Editing an antibody Fv against a Rieske family ferredoxin

The target is a Rieske family ferredoxin from Pseudomonadota: MNILQWHHVCACDDVDEEDVIEFQHDGKLYAVYHTPSGFYASAGLCTHETARLTEGLVFGEVIECPMHMGRFHIPTGAAKGAPVCINLVVHPVKVEDNNVFIGLPCD

The starting Fv, numbered sequentially along each chain: VH: QVQLVQSGAEVKETGESLNISCKVSGNTKELKFASWVRQMPGNGLEWMGRIINKNGITNYRPSFQGHVTISADKSTSTAYLQWRSLKASDTAMYYCARIGPLDDDNENLDGLFDIWGQGTMVTVSS VL: EIVMTQSPLTLPVTPGAPASISCRSSQSLDGDDSDDNLDWYLQKPGQSPQLLIYLVSNRFSGVPDRFSGSGSGTDFTLKISRVEAEDVGVYYCMQRLEGIDFGQGTRLEIK

Structure prediction before any mutation:
Amino acid sequence: MNILQWHHVCACDDVDEEDVIEFQHDGKLYAVYHTPSGFYASAGLCTHETARLTEGLVFGEVIECPMHMGRFHIPTGAAKGAPVCINLVVHPVKVEDNNVFIGLPCD
Amino acid sequence: QVQLVQSGAEVKETGESLNISCKVSGNTKELKFASWVRQMPGNGLEWMGRIINKNGITNYRPSFQGHVTISADKSTSTAYLQWRSLKASDTAMYYCARIGPLDDDNENLDGLFDIWGQGTMVTVSS
Amino acid sequence: EIVMTQSPLTLPVTPGAPASISCRSSQSLDGDDSDDNLDWYLQKPGQSPQLLIYLVSNRFSGVPDRFSGSGSGTDFTLKISRVEAEDVGVYYCMQRLEGIDFGQGTRLEIK
């Protein structure tokens, strides 16, 4: 966390509002969201099970896992209650020149 | 304004199959999500399950798992509720409902059933 | 599955009088960093349900200010300050913290 590498994910227009896309880096999956308040990123897998969050449903600032309807607050990763009890890991996002970047730790 | 239009009332016999539908109209927005809610005569509302239209993933209340099938046709923005073999206890009003678009500044409107279909009455006789 | 228990199940009210409907959940509806996930719906005779109150206390668009909601955790209340004839119907609380569960309904009647 001391130093981040910024990786290009997509153009802002590639993700409609209240939608999510998958980004893969170094064998790991990430979810990149376009919410009414902006762009955000998290780990790509639900903390309850290995379901892909990109197959779920975005409502406003919330992502709902497709398998067990677990819900997380997208900007913070906060679990919104059972069945999910463990927060999502969130990652920084920046927007430059109409492009979305995810910040990931350097190796 | 957006409306959910359901297929008409059905009168059936036990053991018959049935497919009822719910279609968005009055606006070109895609139906992202559809829930089905049962109301048995003289009783309250009961959530049956939902479908995510983009990929067909469904979640059922356990008591309905295996008895009904929820499906969708993304190209026509239509959701379906299907029975392979109706029982007399399936006599009920069935509503489809959707989660409306998020209000501009209110992130807490997610998951609300702000738009309901008119209902489809299903009557199953012995 | 969260069991939602309403009381009373039938509520006869004199026109102009206040009404109060209780909803209790089998587990807390409080999520991390968010308002409690409890909403109220009204189903008027012969109609589809309609959203009335969301997130405990927020009136949906077009809902008269005589309707108010309160509560937290497992105990919630819907109040009508002055019941009118158009308020007749069945009121349902609904939780949406984990899945979707409705209360059994409270039938409001004019006596």

Every structure and every effect on binding described here comes from computation, not experiment.

1. True or false: VH N55D+N59M+E107D with VL G31W strengthens predicted binding. In CDR-H2, Asn55 hydrogen-bonds to the backbone of target Glu55, while Asn59 bonds to the backbone of target Pro66 and Met67 and rests against Met69. VH Glu107 touches target Glu61, and VL Gly31 grazes target Lys80. False; predicted binding gets far weaker. The variant cannot be placed reliably, so its contacts are unknown. Methionine cannot reproduce an amide's hydrogen bonds, and aspartate brings negative charge toward Glu55, but any of the edits could be responsible.

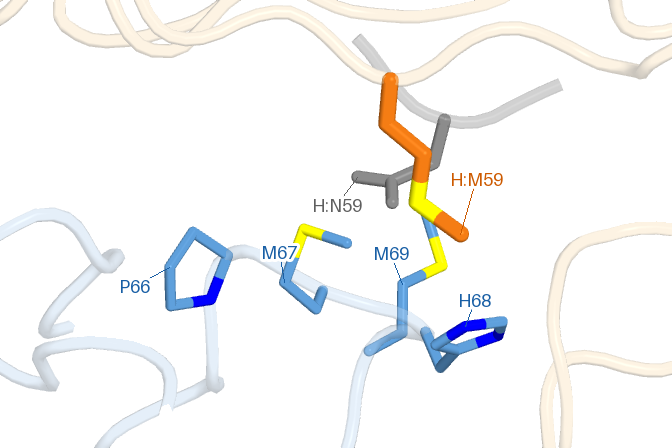
VH N59M beside target Pro66, Met67, His68 and Met69, with the old side chain gray, the new one orange and the target blue. Throughout, dashed lines are the polar contacts of just the one model drawn; some don't hold up in repeat predictions, and the text doesn't count them.

2. Would VH I52E+N55H+N59I+E107H be expected to hold the target more firmly? Ile52, in CDR-H2, lies against target Gly56, Leu57 and Pro66; the other edits again replace the backbone-bonding asparagines and the glutamate beside target Glu61. No, far less firmly. No dependable pose emerges. Putting a charge on a nonpolar patch is a plausible cost, as is giving up the amide of Asn59.

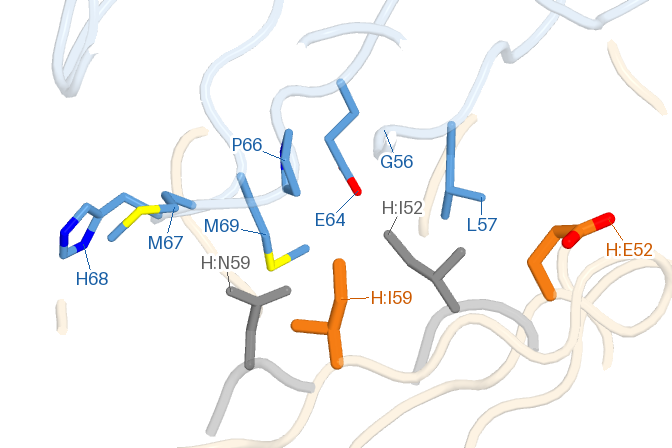
VH N59I and I52E among target Gly56, Leu57, Glu64, Pro66 and Met69.

3. Is VH K54Y+D104Y a stronger or weaker predicted binder than the incumbent, the best design so far? Lys54, in CDR-H2, forms a salt bridge with target Asp19, bonds to the backbone of Thr54 and Gly56, and leans on Glu55. Asp104, in CDR-H3, only brushes target Pro36. Far weaker. The pose is uncertain, but the lysine is the likelier loss: its positive tip suits a carboxylate and backbone carbonyls in a way a neutral ring cannot match.

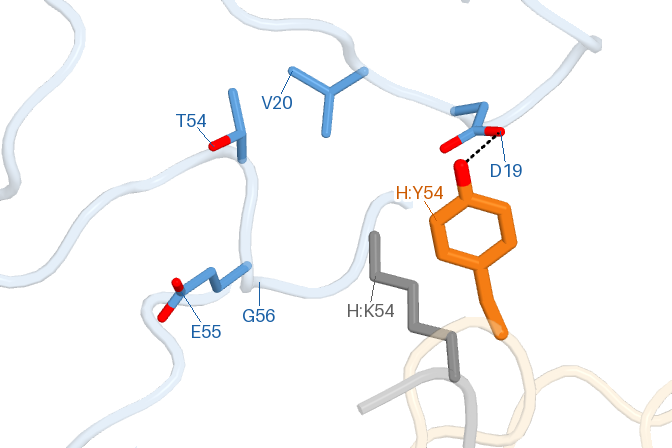
VH K54Y near target Asp19, Thr54, Glu55 and Gly56.

4. True or false: VH R50K+D104N improves modelled binding. Arg50, in CDR-H2, makes a salt bridge with target Glu64 and lies against Met69, while Asp104 has just its faint contact with target Pro36. False; modelled binding gets weaker, and the complex has no trustworthy arrangement. Lysine keeps the charge, so the site may also need arginine's reach and flat guanidinium group, although D104N could contribute.

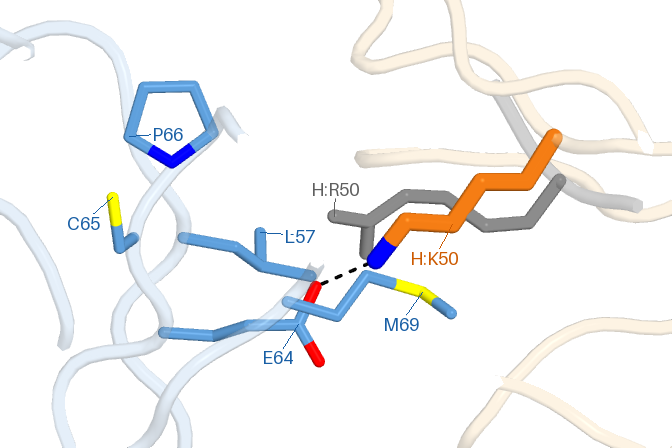
VH R50K with target Leu57, Glu64, Pro66 and Met69.

5. Had the binder carried VH R50V+N59F, would its predicted grip be firmer? Both original residues touch target Met69, with Arg50 also pairing with Glu64 and Asn59 bonding to the Pro66 and Met67 backbone. No, far looser. The new contacts cannot be established. Greasy side chains might seem a good match for methionine, but these would probably leave the nearby carboxylate and backbone without partners.

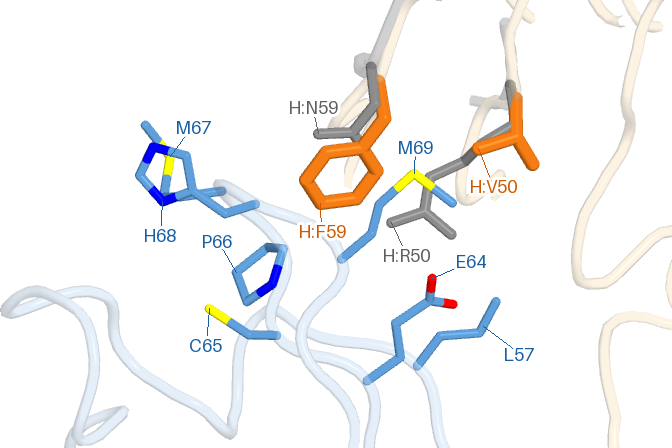
VH N59F and R50V, laid onto the incumbent's pose, near target Glu64, Pro66, Met67 and Met69.

6. Does VH R50I+N55K+N59L+E107H come out stronger or weaker in the prediction? These edits replace the residues paired with target Glu64, the Glu55 backbone and the Pro66 and Met67 backbone, along with the one touching Glu61. Far weaker, with no settled binding mode. Removing negative charge and adding a lysine sounds sensible beside target glutamates, yet it seemingly cannot make up for dismantling specific polar pairings.

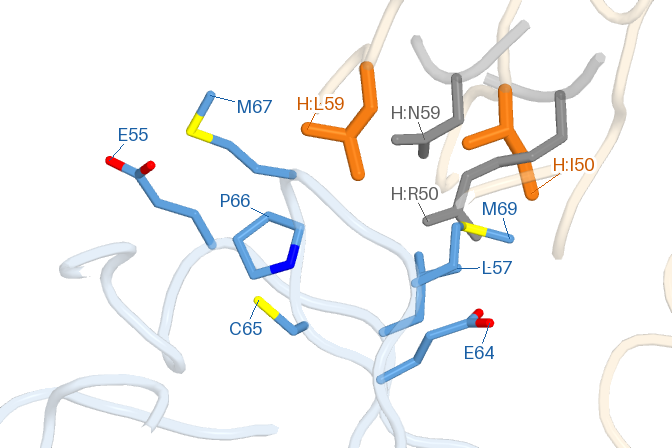
VH R50I and N59L facing target Glu64, Pro66, Met67 and Met69.

7. True or false: VH R50L+N55H tightens computed binding. Arg50 supplies the salt bridge to target Glu64, and Asn55 the hydrogen bond to the backbone of helical target Glu55. False; computed binding gets far weaker, and the pose is unresolved. Leucine cannot pair with a carboxylate, and histidine presents its donor in a different geometry from asparagine. Every replacement of Arg50 so far belongs to a losing variant, though always alongside other edits.

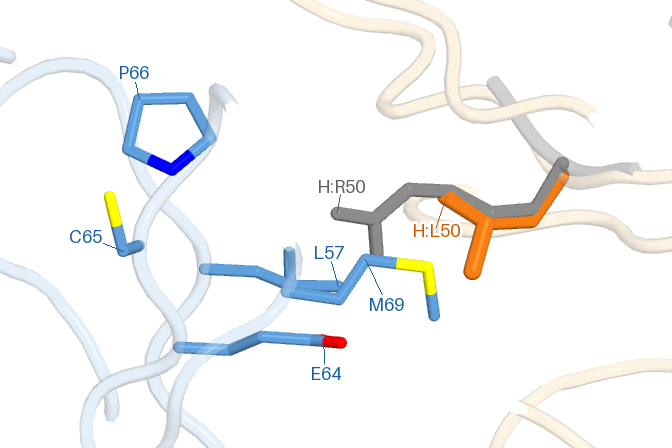
VH R50L, laid onto the incumbent's pose, beside target Leu57, Glu64 and Met69.

8. With VH N55D+I57L, would the modelled hold be firmer? Asn55 bonds to the target's Glu55 backbone, and its CDR-H2 neighbour Ile57 sits against target Pro66. No, far less firm. No reliable structure shows why, but similar size can conceal different chemistry. Aspartate cannot donate a hydrogen bond as asparagine does and may repel Glu55, while leucine branches at a different carbon from isoleucine.

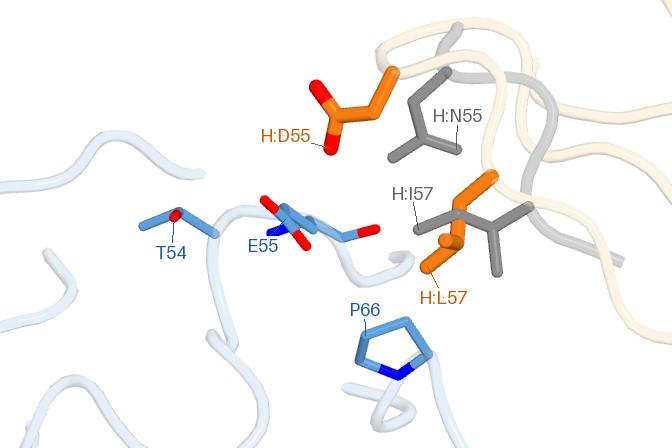
VH I57L and N55D next to target Thr54, Glu55 and Pro66.

9. Is VH R50V+D110E with VL R96K+G99A predicted to bind more strongly or more weakly? Besides VH Arg50, the partner of target Glu64, this changes Asp110 in CDR-H3, which touches target Phe59 and Val62. In CDR-L3, Arg96 makes a backbone hydrogen bond with target Arg71 despite their like charges, and Gly99 has no lasting contact. Far more weakly. The binder's position is again in doubt. Losing the Glu64 salt bridge would fit the earlier steps, so little can be concluded about the other edits.

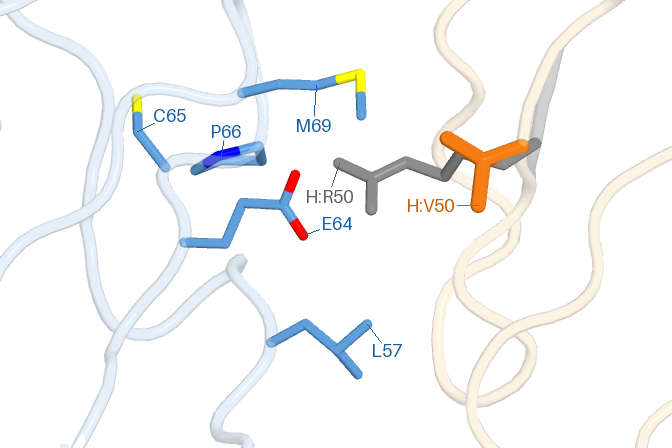
VH R50V, laid onto the incumbent's pose, with target Leu57, Glu64, Pro66 and Met69.

10. True or false: VH I52S+L102F raises predicted affinity. Ile52 covers target Gly56, Leu57 and Pro66, whereas Leu102 in CDR-H3 has no consistent target contact. False; predicted affinity drops sharply, and no convincing pose is found. Small, polar serine probably leaves the nonpolar patch poorly covered, although phenylalanine might also disturb CDR-H3.

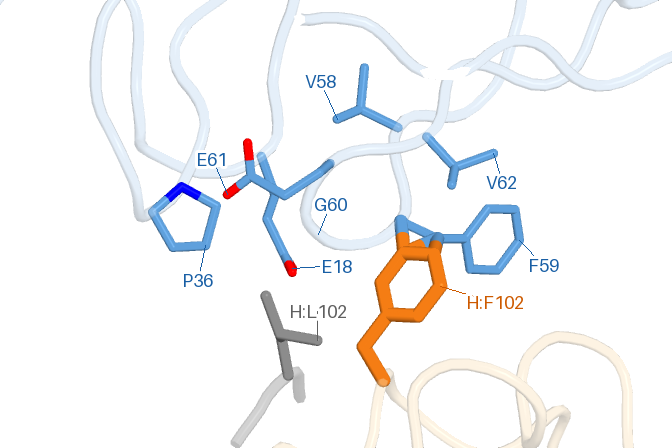
VH L102F near target Pro36, Val58, Phe59, Gly60 and Val62.

11. Had the binder carried VH D110P with VL G31Y, would it be expected to hold on more firmly? VH Asp110 lies against target Phe59 and Val62, and Gly31 in CDR-L1 just reaches target Lys80. Yes, more firmly, and this variant becomes the incumbent. VH Pro110 touches target Arg71 instead. VL Tyr31 spreads across the target's Ala79, Lys80 and Gly81 loop and hydrogen-bonds to the Val84 backbone. The tyrosine plausibly adds anchored contact where glycine offered almost none, while proline may stiffen CDR-H3; their shares cannot be separated. Tryptophan at VL 31 was part of a losing variant in step 1, but came with edits to CDR-H2.

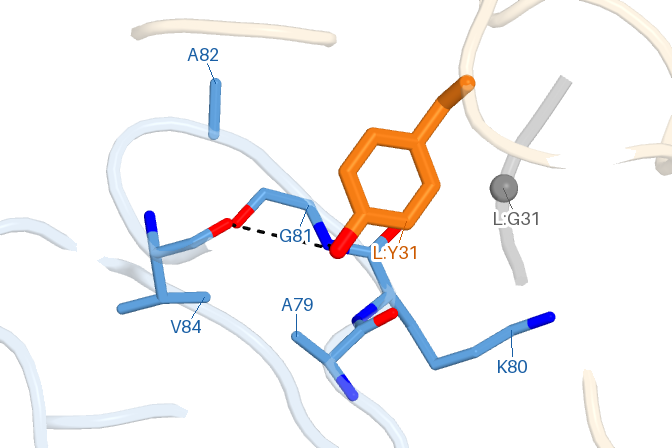
VL G31Y beside target Ala79, Lys80, Gly81, Ala82 and Val84.

12. Is VH I57N+P110Y with VL Y31I+L97F a stronger or weaker modelled binder than the new incumbent? There, VH Ile57 touches target Glu55 and Pro66, and VH Pro110 touches target Arg71. VL Tyr31 covers the Ala79 to Gly81 loop and bonds to Val84, while VL Leu97 rests on target Ala82 with a hydrogen bond between their backbones. Weaker. VL Ile31 retains target Lys80 and Gly81 but loses Ala79 and the Val84 bond, and VH Asn57 only skims its partners. VH Tyr110 meets target Phe59 and Val62, VL Phe97 keeps the Ala82 contacts, and VH Ile52 picks up target Gly56. The losses at VL 31 and VH 57 seem to outweigh any gains.

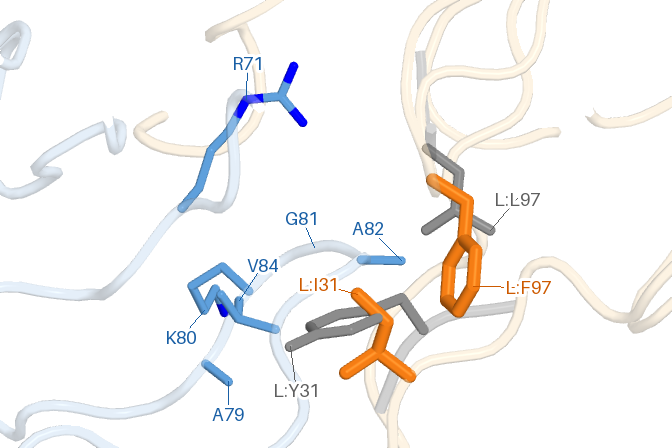
VL Y31I and L97F along target Arg71, Ala79, Lys80, Gly81, Ala82 and Val84.

13. True or false: VH I52W with VL Y31T strengthens predicted binding. In the incumbent, VH Ile52 sits on target Leu57 and Pro66, and VL Tyr31 spans the Ala79 to Gly81 loop and bonds to the Val84 backbone. False; predicted binding gets weaker, with no clear pose. Tryptophan may be too bulky for its site, and threonine, despite its hydroxyl, is probably too short to stand in for tyrosine.

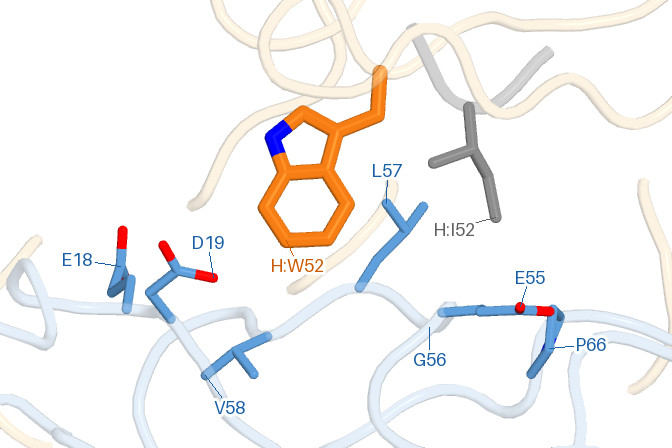
VH I52W among target Glu55, Gly56, Leu57 and Pro66.

14. Would VH F33H+E107T+N108D with VL I100Y give a firmer computed hold? Phe33 in CDR-H1 rests on target Leu57. In CDR-H3, Glu107 now only grazes target Gly60 and Glu61, and Asn108 touches Glu61. Ile100 in CDR-L3 makes slight contact with target Met69. Yes, far firmer, and these edits are carried forward. VH His33 keeps the Leu57 contact, and VH Thr107 settles against Gly60 with a backbone-to-backbone bond to Glu61. VH Asp108 touches and hydrogen-bonds to target His73, though it sits near the like charge of Glu61. VL Tyr100 lies against Met69 and bonds to target Arg71. Elsewhere, VH Arg50 gains a bond to the target's Pro66 backbone and VH Ile52 gains Gly56. Lost are a salt bridge from VH Lys32 to target Glu18, VL Tyr31's contact with Ala79 and VL Arg96's backbone bond with Arg71. Turning marginal contacts into close, hydrogen-bonded ones probably explains the gain, but no edit can be credited alone.

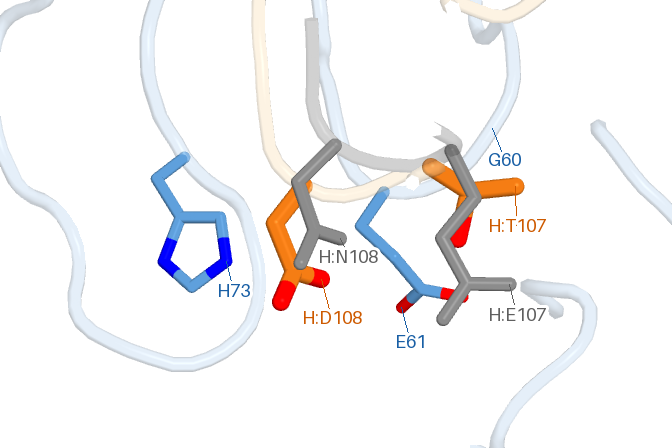
VH E107T and N108D beside target Gly60, Glu61 and His73.

The best design overall is that of step 14, carrying VH F33H+E107T+N108D+D110P and VL G31Y+I100Y. It is predicted to bind far better than the start, with moderate confidence in the modelled interface.

Its sequence: VH: QVQLVQSGAEVKETGESLNISCKVSGNTKELKHASWVRQMPGNGLEWMGRIINKNGITNYRPSFQGHVTISADKSTSTAYLQWRSLKASDTAMYYCARIGPLDDDNTDLPGLFDIWGQGTMVTVSS VL: EIVMTQSPLTLPVTPGAPASISCRSSQSLDYDDSDDNLDWYLQKPGQSPQLLIYLVSNRFSGVPDRFSGSGSGTDFTLKISRVEAEDVGVYYCMQRLEGYDFGQGTRLEIK

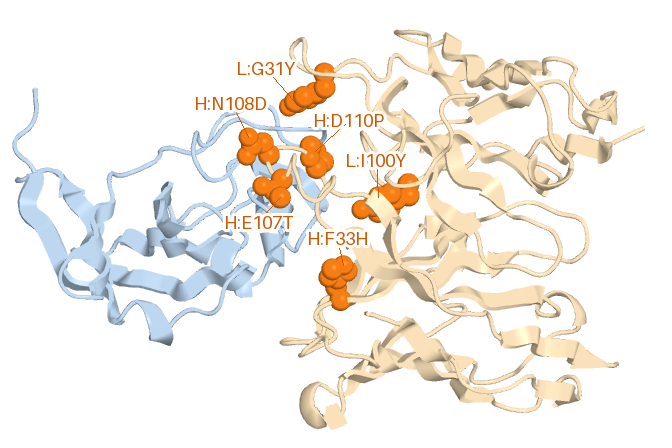
The whole final complex, with the target pale blue, the binder pale orange and side chains that differ from the start as orange spheres.

What does this target want from a binder? The predictions favor keeping the CDR-H2 core: Arg50 for target Glu64, Lys54 for target Asp19, amides at VH 55 and 59 for exposed backbone, and isoleucines at VH 52 and 57 over the Leu57 and Pro66 patch. Around that core, they favor tyrosines that both cover surface and hydrogen-bond, at VL 31 for the target's Lys80 to Val84 loop and at VL 100 for Met69 and Arg71. In CDR-H3, the favored combination is a compact Thr107 by target Gly60, a hydrogen-bonding Asp108 by His73 and Pro110 by Arg71 and Lys80. They argue against swapping the core's polar residues for hydrophobic ones or even close relatives, putting charged, tiny or bulky side chains at VH 52, and shortening VL Tyr31. Because every step combines edits, each preference for a single position remains an inference.